Fitting an antibody to an arginine-rich face of gamma-glutamylcyclotransferase

Arginines and aromatic rings make different demands on a binder. An arginine needs polar partners at its charged tip, although its long stem can lie against something greasy, while an exposed ring offers a broad surface to cover. This site on a gamma-glutamylcyclotransferase from a Chloroflexia bacterium presents both, spread over helices, strands and loops, and the binder, an antibody Fv, has to accommodate them together. All structures and outcomes described here come from computation rather than measurement.

The target sequence: MTDDSNTYGFLFGADMEPGKIRRNPLTSESRFVSIGSISPTSVTEVGLLLPEVDEIWGLVVTLPRADSTLNYPRTSVTLRSGTVVQAALLTDTASFGTVEDIVAEAYYWELPRAWREALEGKADT

The starting design: VH: EVQLVESGGGLVQPGGSLRLSCAASEFTSDDYHMSWVRQAPGKGLEWVSVIKDDDSIYYADSVKGRFTISRDSSKNTLYLQMNSLRAEDTAVYYCARGLAGGPFWYWGQGTLVTVSS VL: DIQMTQPPSPLFASVGDRVTITCRASQSIKYNLAWYQQKPGKAPKLLIYKAFMMLSGVPSRFSGSGSETEFTLTISSLQPDDFATYYCQQLKSNPRTFGQGTKVEIK

Structure prediction before any mutation:
């Protein structure tokens, strides 16, 4: 059935903050795989916030408790390498959280420059 | 996969000069902070310099005025020009990539600089 | 500049031991700390960032903790591959200073 060693999750916005990752039982034992992107159509609310972007960037992690992701939608995530994986879309913070934290995390995780600049534009408004 | 390859190390006399290169592949180095970190034989890591993605530059006090970091976009290559070399500059020099607030995710294999009479 | 202090090296240990390596910052850096492992003749390798978050492929026996000024890297059961030097690095400001390293050697 589901292989726990191959269960991926996608985290974006405020969910990328390491303290938040540590405090969430779903993600507290996750491990970083790569940065990756999803289509804005996968998350309508984020697409409304950033309508001029082609991609939404975030983190791809492994999730050790695969059965806890059964209630999350799946989406195609393009890894930085170009490889496409299926991941549980962890959407409990689709609102992006505080702008300052999201910008800092985009730098910390080395998300693409165009994405970092789009986020910084939102921080100024 | 991201790769960083240093070159240009060698033996040089005190007061001499040497230019190190770091060739980057699988990414555009202008989009990132590129750093030099050195390690004297048997010693710890010492941060040396950074050129940021906005081209601002910072140096450790120990090298300020003697070393110059730069990069060439057409060759995707980072440089460290080292002048007025001293024996204490003897080290393996690594180039590394990391943005503000982030760790050094990628390192080269290093190039050895020996400053000796 | 922020100074990073690691305890005197070397730290002698045997396979199977629990190993604790500490790192202290001269001022608060919140969680802005990374841990690196370095083996002789090799470049450093990132293990842990933001004090506690492990990279994929890092063995589960490694863990990081701490915040503000006091940080710990723990190896719960030392393995032969773990004899190496461990560096902390503060990530708050330039210069991005390292601790002096803690070498874990076979007892």

Residues are numbered sequentially along each chain, with no antibody numbering scheme, and binder residues are labelled heavy or light. At the start, heavy W105 and light Y49 rest on target F32, while light Y31 and light F52 meet target R22. Each variant is built on the reference, the best design so far, and compared with it.

Heavy L99→E, in CDR-H3, is a predicted gain and becomes the reference. The leucine makes no lasting contact, whereas the glutamate hydrogen-bonds through its backbone to target R80. A negative charge near that arginine plausibly helps. The pose also adjusts elsewhere, with light Y31 giving up its hydrogen bond to target R22 and settling against target G19.

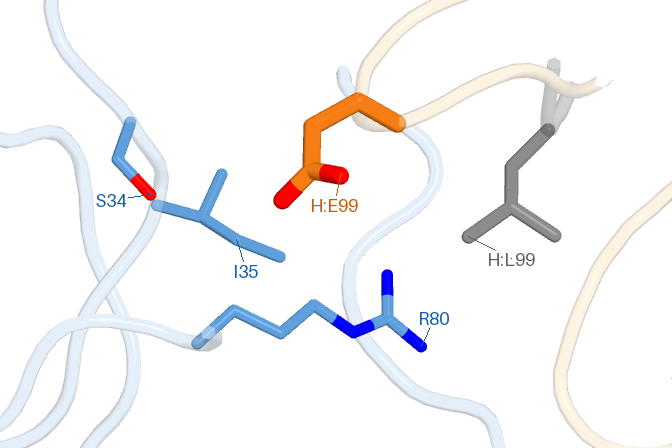
Heavy L99→E near target S34, I35 and R80, with the old side chain gray, the new one orange and target residues blue. Dashes in these pictures mark polar contacts in a single prediction; some don't hold up in repeat predictions, and the text doesn't count them.

Heavy D53→W + light F52→Y scores far below the reference. In CDR-H2, the aspartate forms a salt bridge with target R116 and a backbone hydrogen bond to R113. In CDR-L2, the phenylalanine covers target P18, I21 and R22. The variant cannot be placed reliably on the target, and either substitution could be responsible.

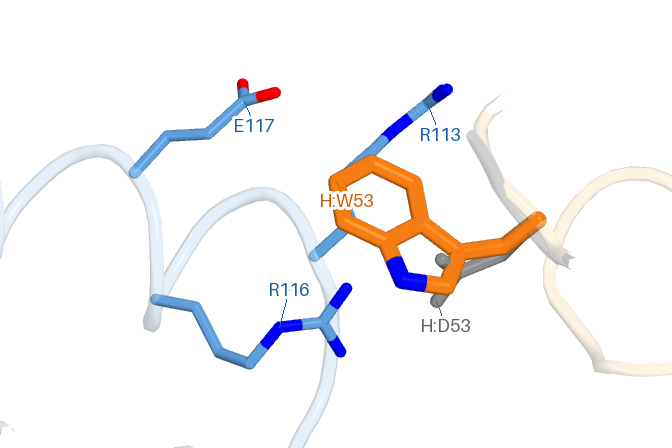
Heavy D53→W, overlaid on the reference pose beside target R113, R116 and E117.

Light F52→E is computed to be strongly unfavorable, again leaving no dependable pose. Glutamate might seem a natural partner for target R22, but the ring it replaces also lies on target P18 and I21. This helical patch probably needs nonpolar cover more than a countercharge.

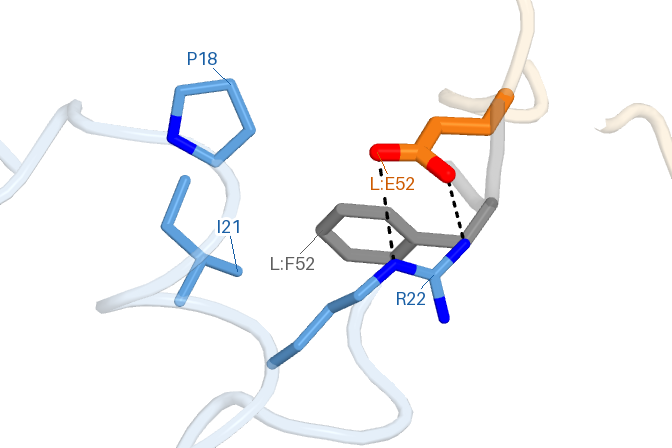
Light F52→E beside target P18, I21 and R22.

Heavy D53→W alone brings a large predicted loss, with no trustworthy pose. Tryptophan adds bulk and removes the charge that pairs with target R116. That is enough to account for the earlier double substitution, so the effect of tyrosine at light 52 remains unknown.

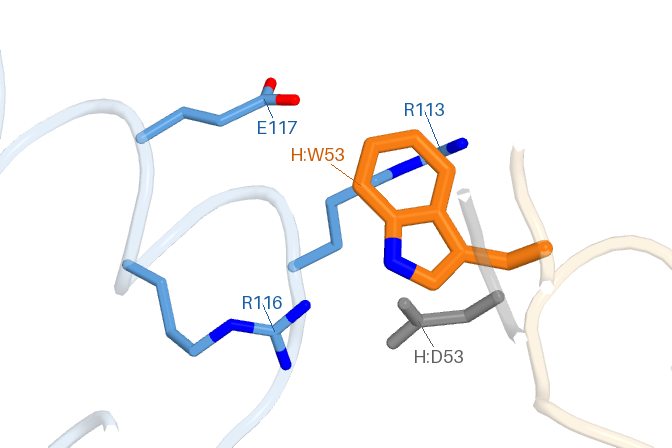
Heavy D53→W as a single substitution, overlaid on the reference pose near target R113, R116 and E117.

Heavy E99→D scores about level with the reference and is not kept. The shorter acid forms a salt bridge with target R80 in place of the backbone hydrogen bond, and heavy A100 comes to rest on target F32. Either acid appears to suit this spot.

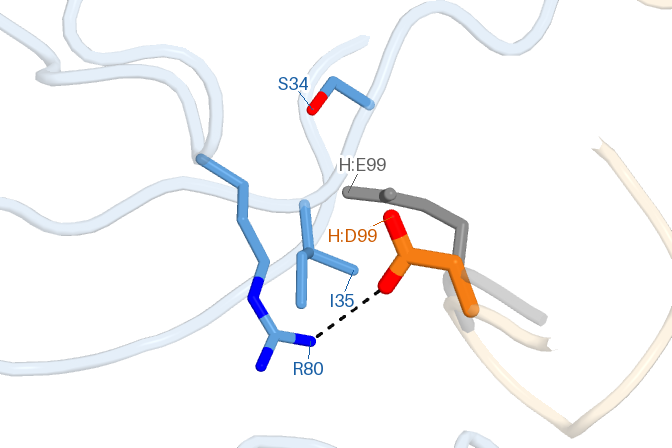
Heavy E99→D near target S34, I35 and R80.

For heavy A100→D + light M54→L, the predicted loss is large. The CDR-H3 alanine only grazes target F32, I35, W109 and E110. The aspartate presses on I35 and pairs with target R80, while heavy D53 loses its salt bridge to target R116. In CDR-L2, leucine keeps the methionine's contacts. Suspicion therefore falls on the aspartate, a charge placed among mostly nonpolar residues and near another acid.

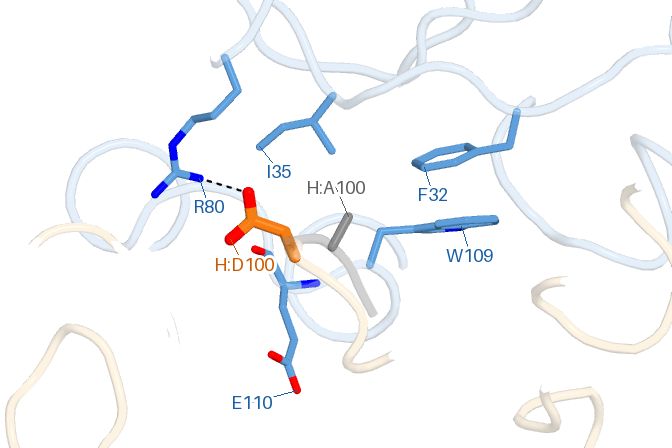
Heavy A100→D among target F32, I35, R80, W109 and E110.

Heavy D53→Y + light Y31→F also falls far below the reference. The new tyrosine lies against target R113 and hydrogen-bonds to R116, but cannot form a salt bridge. In CDR-L1, phenylalanine touches target P18 and R22 where tyrosine touched P18 and G19, and heavy D31 loses its backbone hydrogen bond to target R80. The missing charge at heavy 53 is a likely cause, though it is not isolated here.

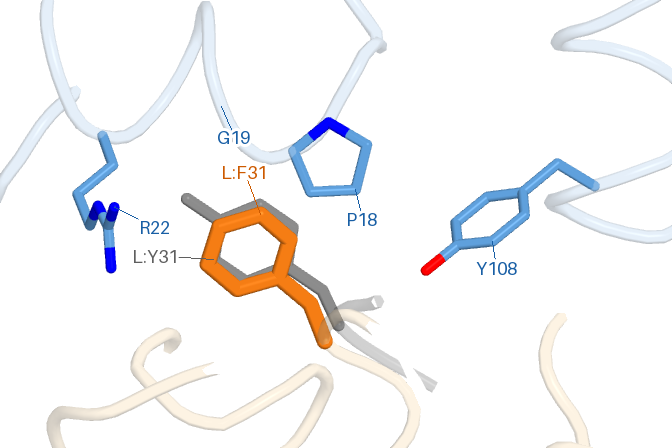
Light Y31→F beside target P18, G19, R22 and Y108.

Heavy D55→G + light K30→G + light M54→L is computed to be favorable, and all three carry forward. Neither glycine position, in CDR-H2 and CDR-L1, touches the target steadily before or after. Light L54, like the methionine, rests on target R31 and shares a backbone hydrogen bond with target F32. The contacts do not explain the gain, but leucine is evidently tolerated, which strengthens the case against aspartate at heavy 100.

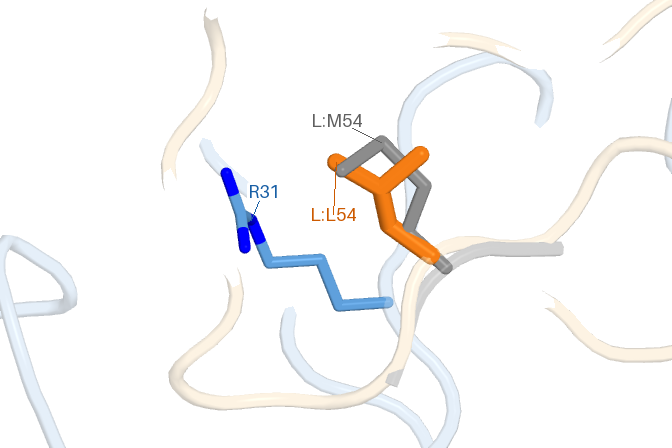
Light M54→L next to target R31.

With heavy G102→Q + light Y49→H + light L55→Q, the prediction is essentially unchanged and the reference stays. Histidine keeps the framework tyrosine's contacts with target F32 and W109. Both glutamines lean on F32, whereas heavy G102 merely brushed target E110 and light L55 made a backbone hydrogen bond to target R31. Further contacts appear, including one from heavy G101 to E110, without any net benefit.

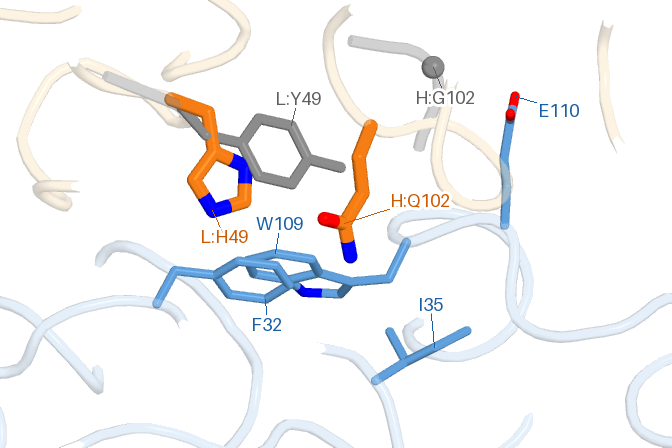
Light Y49→H and heavy G102→Q around target F32, I35, W109 and E110.

Heavy D53→R + heavy G102→S + light Y31→R is a large predicted loss. No reliable pose emerges, so only the old contacts offer clues. One arginine replaces the acid facing target R113 and R116, and the other replaces the ring on target P18, G19 and R22. Charge repulsion is plausible at both places, and the serine cannot be judged separately.

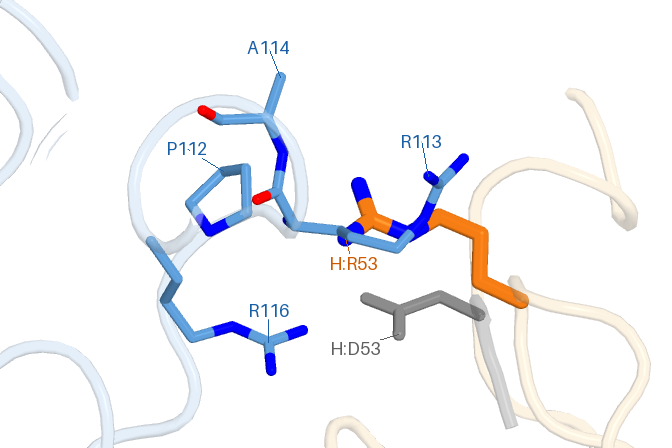
Heavy D53→R, overlaid on the reference pose near target P112, R113, A114 and R116.

On its own, light L55→Q scores far below the reference. This CDR-L2 position loses its backbone hydrogen bond to target R31, the glutamine only skims target F32 and V33, and light M53 comes away from target I21. Leucine may help hold the loop in shape. Since the same glutamine is part of a neutral triple substitution, its companions there may compensate.

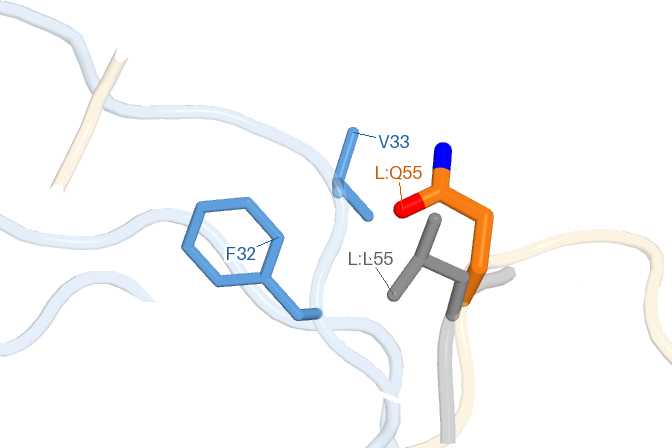
Light L55→Q beside target F32 and V33.

Heavy A100→F + heavy G101→P is computed to be very unfavorable. In the reference, the alanine sits on target F32 and the glycine shares a backbone hydrogen bond with target W109. The phenylalanine instead just reaches target Y107, the proline lies on Y108, and heavy H33 loses its hydrogen bond to target E110. Added bulk and proline's rigid backbone, which has no amide hydrogen, may both displace CDR-H3.

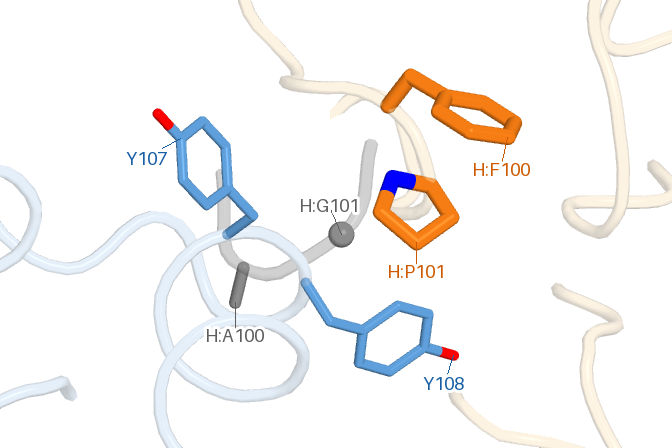
Heavy A100→F + heavy G101→P near target Y107 and Y108, with the old binder overlaid on the new pose.

Heavy D54→E + light L54→H makes little predicted difference and is set aside. Either acid in CDR-H2 only grazes target R113. Histidine retains the leucine's contact with target R31 and its backbone hydrogen bond with F32, although light M53 slips off F32. A bond made by the backbone may explain why light 54 accepts such different side chains.

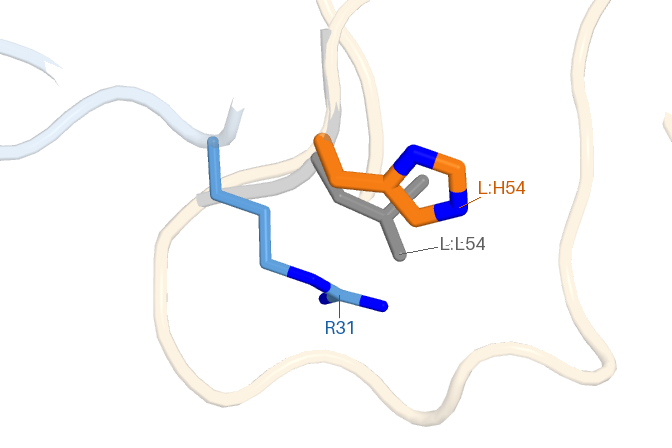
Light L54→H next to target R31.

Heavy G102→S + light N32→D scores above the reference and replaces it. The serine, like the glycine, hardly touches target E110. The CDR-L1 aspartate, like the asparagine, lies against target Y108 and hydrogen-bonds to it. A carboxylate may accept that bond more strongly, or serine may steady CDR-H3, but the unchanged contacts cannot tell us which substitution matters.

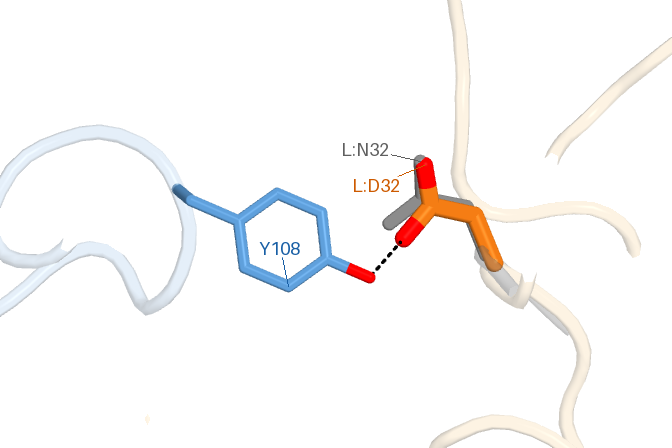
Light N32→D beside target Y108.

Heavy G101→H is a predicted loss and is not adopted. The glycine only brushes target E110 in this reference, while histidine rests on target Y108 and hydrogen-bonds to the backbones of Y108 and W109. The added contacts do not account for the loss. Perhaps the loop relies on glycine's flexibility, which would also fit the proline variant.

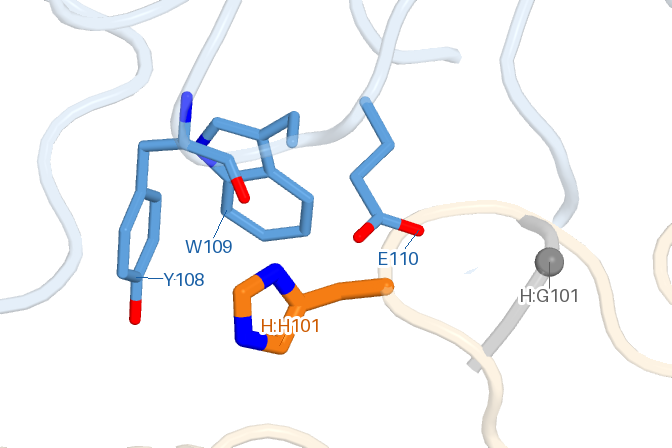
Heavy G101→H near target Y108, W109 and E110, with the old binder overlaid on the new pose.

The best design overall carries heavy L99→E + heavy D55→G + heavy G102→S + light K30→G + light N32→D + light M54→L. It scores far above the start, and its interface is predicted with confidence.

The final design: VH: EVQLVESGGGLVQPGGSLRLSCAASEFTSDDYHMSWVRQAPGKGLEWVSVIKDDGSIYYADSVKGRFTISRDSSKNTLYLQMNSLRAEDTAVYYCARGEAGSPFWYWGQGTLVTVSS VL: DIQMTQPPSPLFASVGDRVTITCRASQSIGYDLAWYQQKPGKAPKLLIYKAFMLLSGVPSRFSGSGSETEFTLTISSLQPDDFATYYCQQLKSNPRTFGQGTKVEIK

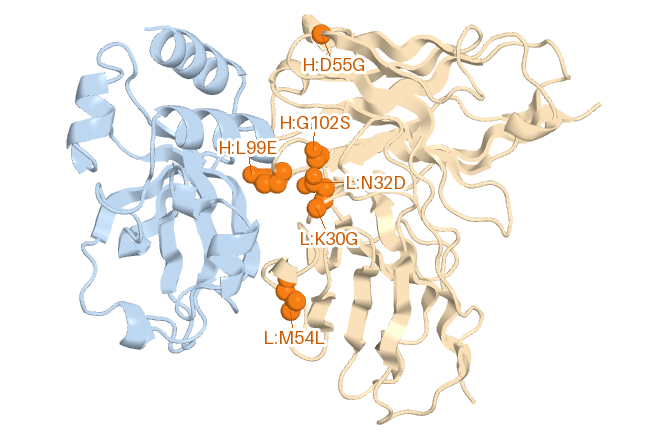
The final complex, with the target pale blue, the binder pale orange and side chains that differ from the start as orange spheres.

For this target, the predictions favor a nonpolar core with well-placed charges around it. Light F52 and light Y31 supply rings for the helix bearing target P18 and R22. Heavy W105 and light Y49 cover target F32, while the backbone of light 54 to 58 bonds to target R31 and F32, with leucine preferred at light 55. Light D32 and light K50 hydrogen-bond to target Y108, and heavy H33 and light R96 meet target E110. Among the arginines, the predictions favor aspartate at heavy 53 for target R116 and either acid at heavy 99 near target R80.

They argue against replacing heavy D53 with a ring or a positive charge, putting an acid at light 52, or enlarging heavy A100 and G101, although several of those substitutions appear only in combination. Extra contacts, even a new salt bridge, do not by themselves improve predicted binding.